User: How can an antibody grip a surface where greasy side chains and proline-rich loops lie right beside charged groups? The target is a mannose-6-phosphate isomerase-like protein of the cupin superfamily, from Enterobacterales.

Target sequence: MNTGSLAKIALELPEVWQSLILGKVGGANIKLIKMGGPGIPDESHADFDELLVVIEGEMALIVDGQAVILKAGDFYLIPKGASHRVPPGSHGTLLLIDRA

Starting Fv: VH: EVKLEESGGGLVQPGGSMKLSCATSGFTFSNHDMDWVRQSPEKGLEWVAEINIKAVNYATYYAESVKGRFTISRDDSKRRVYLQMNTLRAEDTGIYYCTGVSSKSFSLLYWGQGTLVTVSA VL: DVVMTQTPLSLPVSLGNQASISCRSSQSLLSLKGINLLHWYLQKPGQSPKLLIYKASDRESGVPDRFSGSGSGTDFTLKISRVEAEDLGVYFCSQSLYFPITFGSGTKLEIK

Advisor: It has to cover the nonpolar patches without stranding polar groups. Here the heavy chain (VH) meets target P38 to D42 and R85 to G89. The light chain (VL) lies along target E15 to W17 and reaches H45, E50 and D98.

All structures and outcomes here are model predictions, untested by experiment. Numbering is sequential along each chain, with no antibody scheme. Binder residues carry VH or VL, and each trial is compared with the incumbent, the best design so far.

User: Does VL S28R/I35L/Y98F make the binder stickier?

Advisor: No, it is predicted to be less sticky. VL R28 trades a backbone hydrogen bond to target E15 for a salt bridge and also bonds to Q18. VL L35 meets target P41, while VL F98 stays against target V16 but loses its hydrogen bond. No single swap can be blamed.

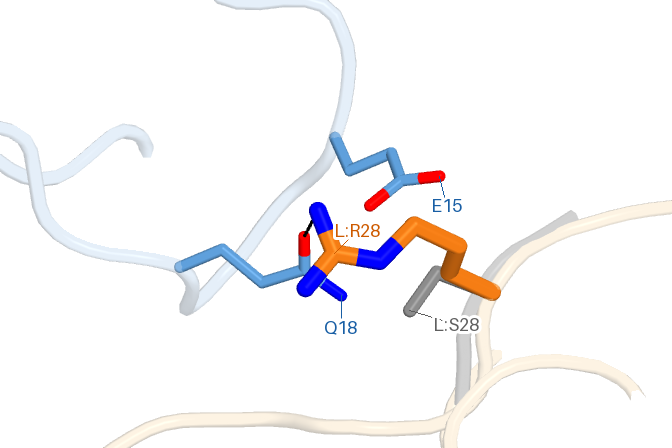
VL S28R near target E15 and Q18, with the old side chain gray, the new one orange and target residues blue. The close-ups each come from a single predicted structure, whose polar contacts are dashed; the description keeps to bonds found in a majority of the models.

User: What consequence does VL I35L have alone?

Advisor: Essentially none is predicted, so the incumbent stays. Isoleucine grazes target E43, whereas leucine rests on P41, and the hydrogen bonds from VL S28 and VL Y98 lapse. The previous setback therefore probably involves the other swaps.

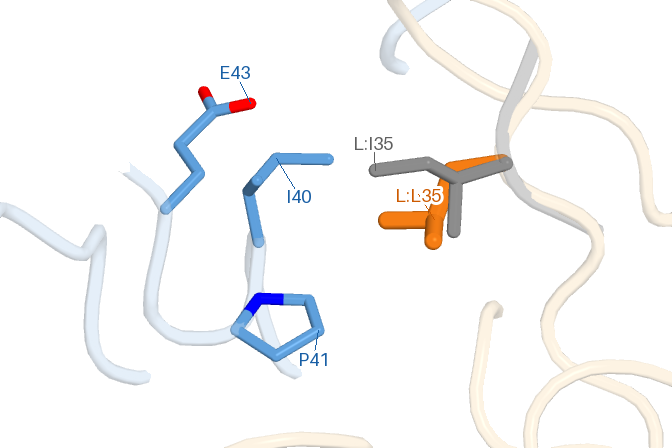
VL I35L with target I40, P41 and E43.

User: Is VL K33I likely to strengthen binding?

Advisor: No, the prediction is that it weakens it. Lysine lies against target H45 and forms salt bridges with E50 and D98, despite the like charge of nearby K31. Isoleucine touches target I40 and E43 instead, which apparently cannot repay abandoning the acids.

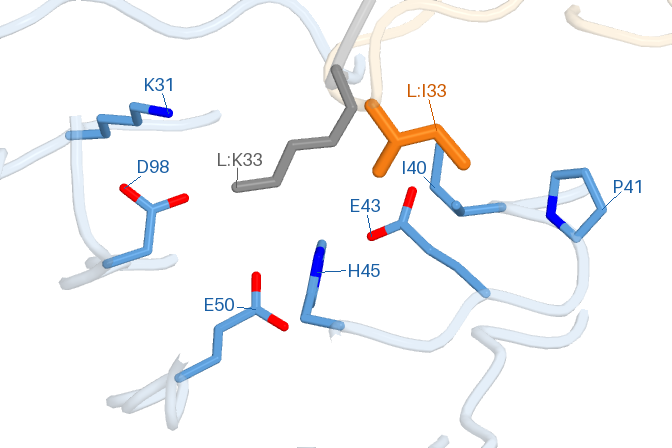
VL K33I among target K31, H45, E50 and D98.

User: Would you expect VL S96L to help engagement?

Advisor: No, it should hinder it severely. Either residue only brushes target P38, so the contacts don't explain the loss.

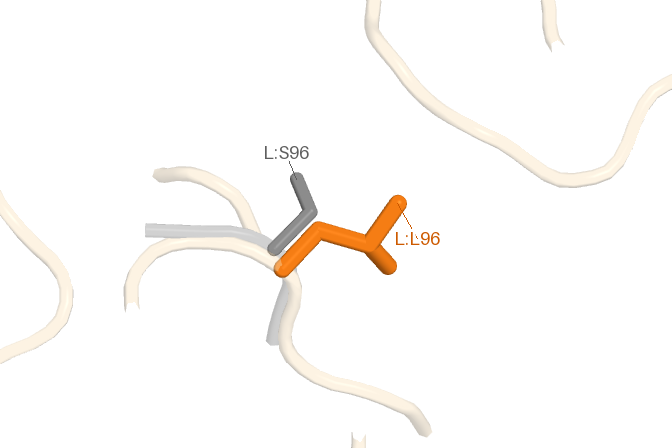
VL S96L, with no target residue close enough to draw.

User: Is VL S31G/L32A/L37V deleterious?

Advisor: Yes, strongly so in the model, which finds no reliable bound arrangement. In the incumbent, VL S31 skims the target, VL L32 pairs backbones with target W17 and nestles against W17, I33 and I40, and VL L37 covers target P41. Shrinking them together plausibly strips away too much nonpolar surface.

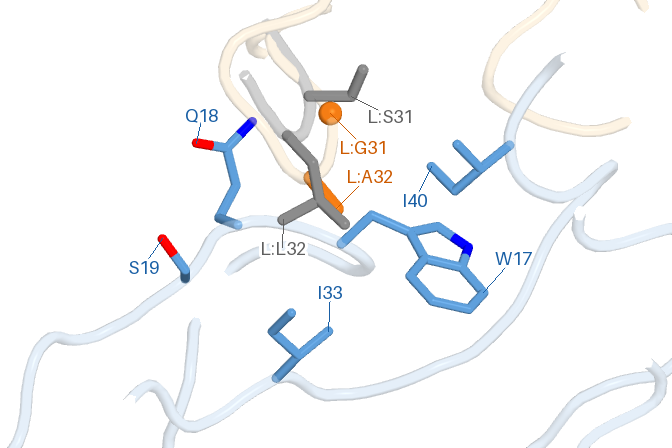
VL L32A and S31G near target W17, I33 and I40.

User: Classify the effect of VL F99L on binding.

Advisor: Sharply decreased, by prediction. Phenylalanine lies against target G37, P38 and P88, and with leucine the complex cannot be placed confidently. Flat rings suit glycine and proline surfaces, which a branched chain may cover poorly.

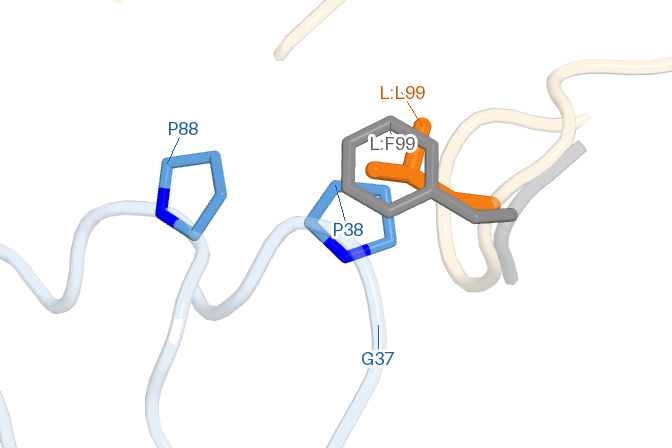
VL F99L laid onto the earlier design's pose, with target G37, P38 and P88.

User: Does VH S103T with VL L37I/Y98L make it stickier?

Advisor: No, far less sticky in the model, with no dependable pose. The original VH S103 hydrogen-bonds to target D42 and touches R85, VL L37 meets target P41, and VL Y98 bonds to target V16. Added branching might crowd these contacts, but the swaps cannot be separated.

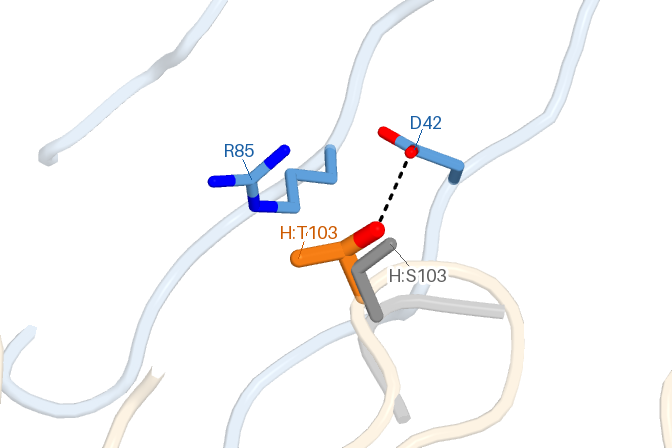
VH S103T beside target D42 and R85.

User: What consequence does VL F99M have?

Advisor: Predicted binding becomes much weaker, and the pose is uncertain. Flexible methionine does no better than leucine at replacing the ring against target G37, P38 and P88, suggesting that greasiness alone is insufficient.

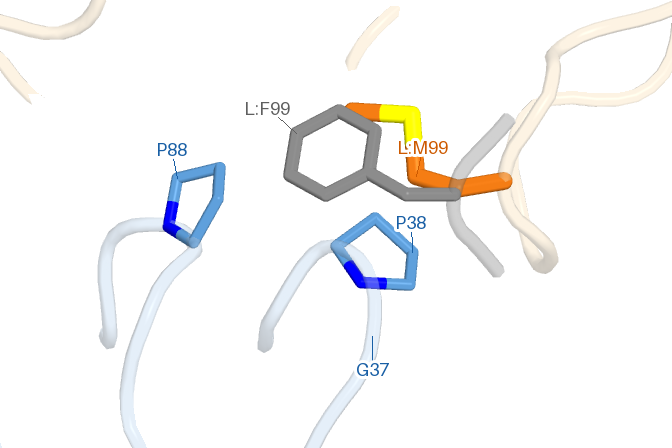
VL F99M with target G37, P38 and P88.

User: Is VH V56Y likely to strengthen binding?

Advisor: No, it probably weakens it greatly. Valine sits against target P87, while tyrosine yields no trustworthy modelled complex. The ring may simply be too large here.

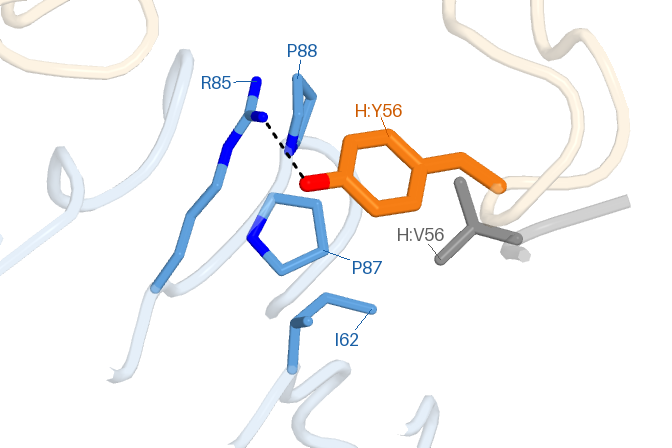
VH V56Y near target I62, R85, P87 and P88.

User: Would you expect VL L97Y to help?

Advisor: Yes, it should help, and it becomes the incumbent. Leucine touches target V16 and W17. Tyrosine keeps the V16 contact and hydrogen-bonds to that residue's backbone. VL Y98 switches its bond from target V16 to E15, and VL S28 releases E15. This loop edge seems to suit a side chain offering both surface and a polar group.

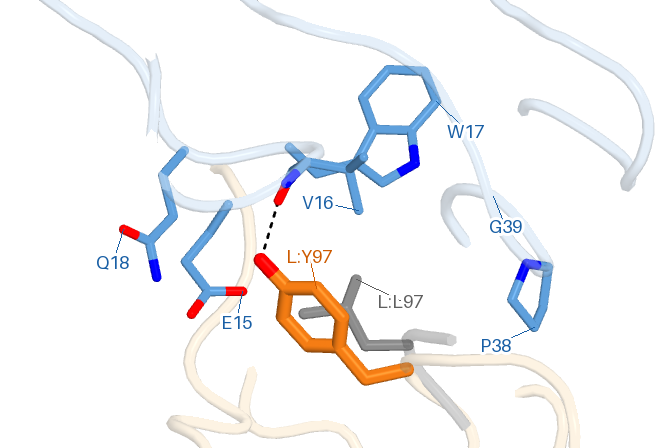
VL L97Y along target E15, V16, W17 and Q18.

User: Is VL L30T deleterious?

Advisor: No, it is predicted to be advantageous and is carried forward. Leucine hardly reaches target Q18. With threonine, a backbone hydrogen bond forms to Q18, and VL Y97 bonds to it too. The smaller residue may let the loop settle closer.

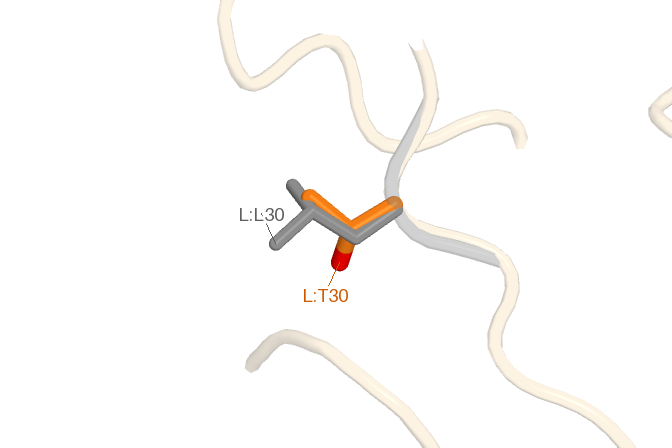
VL L30T, with no target residue near enough to be shown.

User: Classify the effect of VL S31M/K33Y/F99W.

Advisor: Increased, by prediction, giving a new incumbent. VL M31 rests on target W17 and I40, which serine only skimmed. VL Y33 replaces the salt bridges to target E50 and D98 with hydrogen bonds, keeps H45 and adds F48. VL W99 retains target G37, P38 and P88. Each change is chemically sensible, but the credit belongs to the set.

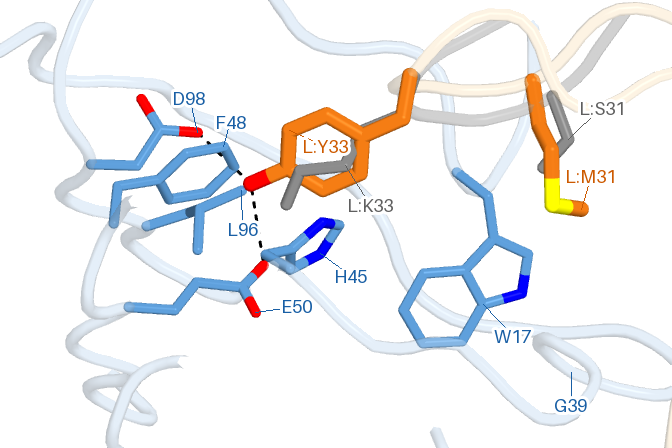
VL K33Y and S31M with target W17, H45, F48, E50 and D98.

User: Does the reversal VL Y97L make it stickier?

Advisor: No, less sticky in the model. Leucine still touches target V16 but loses the hydrogen bonds to V16 and Q18. Contacts gained by VL L32 and VL I35 do not compensate, which supports a role for tyrosine's polar bonding.

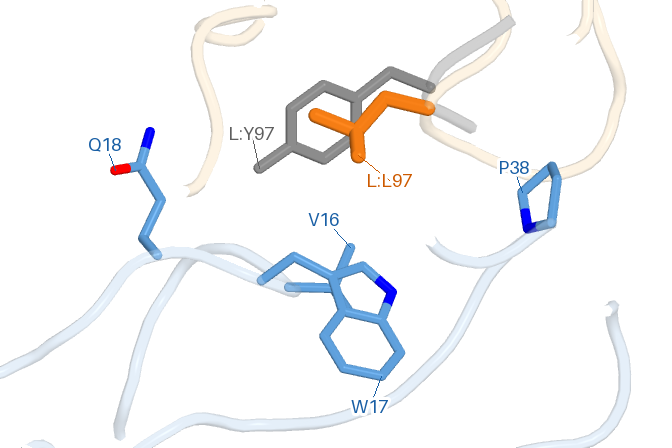
VL Y97L near target V16, W17, Q18 and P38.

User: What consequence does VL L37M have?

Advisor: Computed binding is about unchanged, so leucine stays. Both side chains cover target P41, and their similar size probably makes them interchangeable.

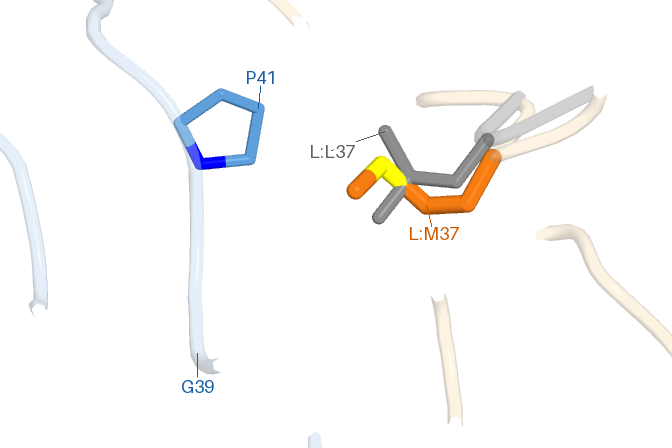
VL L37M beside target G39 and P41.

User: Is VH F106P with VL L32F/Y33W likely to strengthen binding?

Advisor: No, it probably weakens it greatly. Phenylalanine at VH 106 spans target P38 to P41, but proline keeps only P41, and nearby VH S103 loses target D42 and R85. VL W33 gives up the hydrogen bonds to target E50 and D98. VL F32 adds target I33, I40 and L96, yet the polar losses may outweigh that. Individual effects remain unresolved.

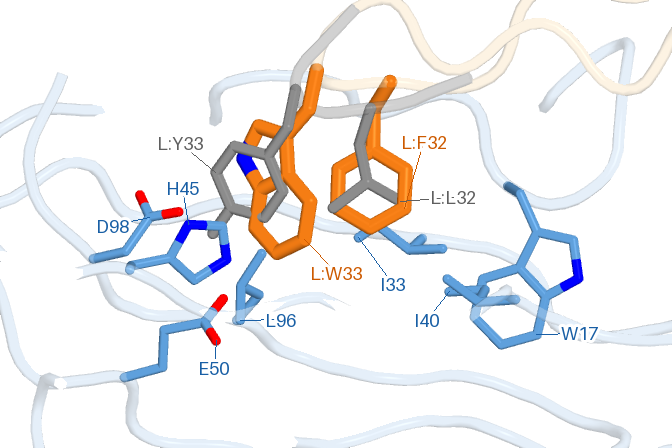
VL Y33W and L32F with target W17, I33, I40, H45, E50 and D98.

User: Would you expect VL L37F to help?

Advisor: No, it should hinder engagement badly, and no convincing pose emerges. The space by target P41 accepts leucine or methionine, so a rigid, bulkier ring may not fit.

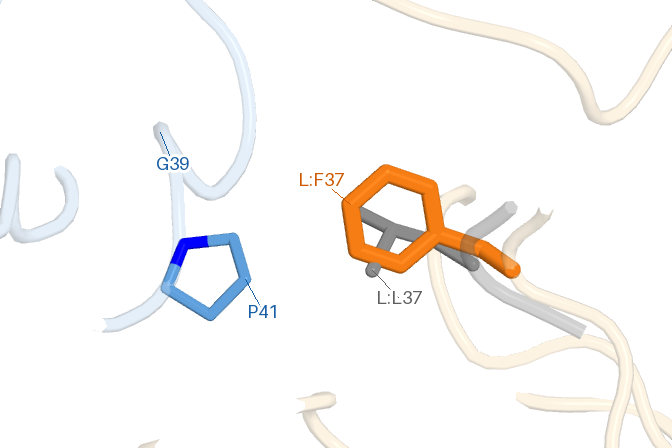
VL L37F beside target G39 and P41.

User: Is VL Y33L deleterious?

Advisor: Yes, according to the prediction. Leucine only grazes target H45, losing F48 and the hydrogen bonds to E50 and D98. As with isoleucine earlier, a purely nonpolar residue seems to leave the acids without a partner.

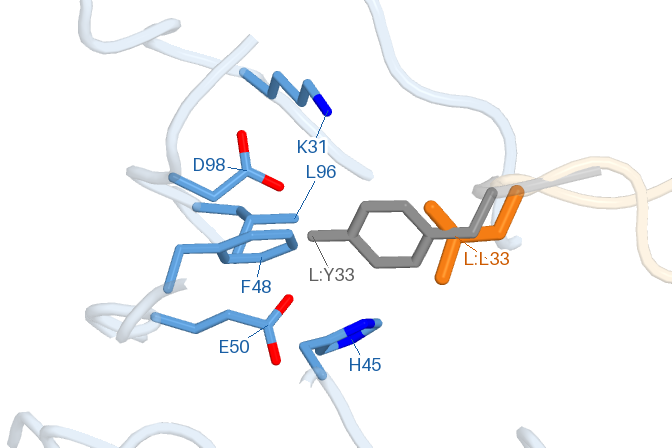
VL Y33L facing target H45, F48, E50 and D98.

User: Classify the effect of VH E50L/F106I with VL L37Q.

Advisor: About unchanged, by prediction, so the incumbent stands. VH position 50 remains at the fringe of target P88, VH I106 still spans target P38 to P41, and VL Q37 keeps target P41. VL I35 gains target P41 while VH V56 loses target P87. Coverage is largely preserved, though opposing effects could be cancelling.

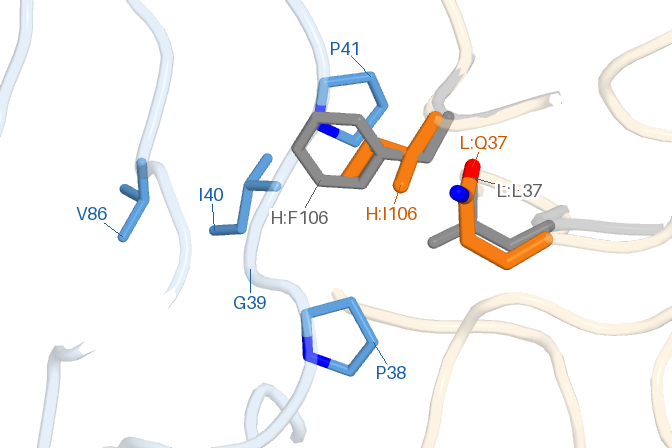
VH F106I and VL L37Q with target P38, G39, I40 and P41.

User: Which design is best overall?

Advisor: The one carrying VL L30T/S31M/K33Y/L97Y/F99W, with VH unchanged. It is predicted to bind far better than the start, with a confidently modelled interface.

Final Fv: VH: EVKLEESGGGLVQPGGSMKLSCATSGFTFSNHDMDWVRQSPEKGLEWVAEINIKAVNYATYYAESVKGRFTISRDDSKRRVYLQMNTLRAEDTGIYYCTGVSSKSFSLLYWGQGTLVTVSA VL: DVVMTQTPLSLPVSLGNQASISCRSSQSLTMLYGINLLHWYLQKPGQSPKLLIYKASDRESGVPDRFSGSGSGTDFTLKISRVEAEDLGVYFCSQSYYWPITFGSGTKLEIK

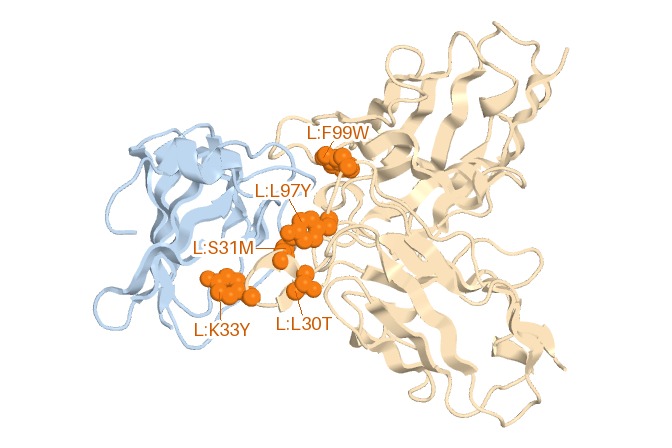
The whole final complex, target pale blue and binder pale orange, with side chains that differ from the start as orange spheres.

User: What does this target want from a binder?

Advisor: The predictions favor an aromatic ring at VL 99 against target G37, P38 and P88, and a side chain at VL 33 that can bond to target E50 and D98, as tyrosine or lysine does. Along target V16 to Q18, they favor tyrosine at VL 97 and threonine at VL 30.

The best design also covers target W17 with VL M31 and VL L32, spans target P38 to P41 with VH F106, and bonds to target D42 through VH S103, though none of these is varied alone. VH N52, VH V56 and VH Y61 line target P87 to G89, and a medium-sized chain at VL 37 suits target P41.

The predictions argue against leucine or methionine at VL 99, purely nonpolar residues at VL 33, bulky rings at VL 37 or VH 56, and leucine at VL 96, even though that position scarcely meets the target.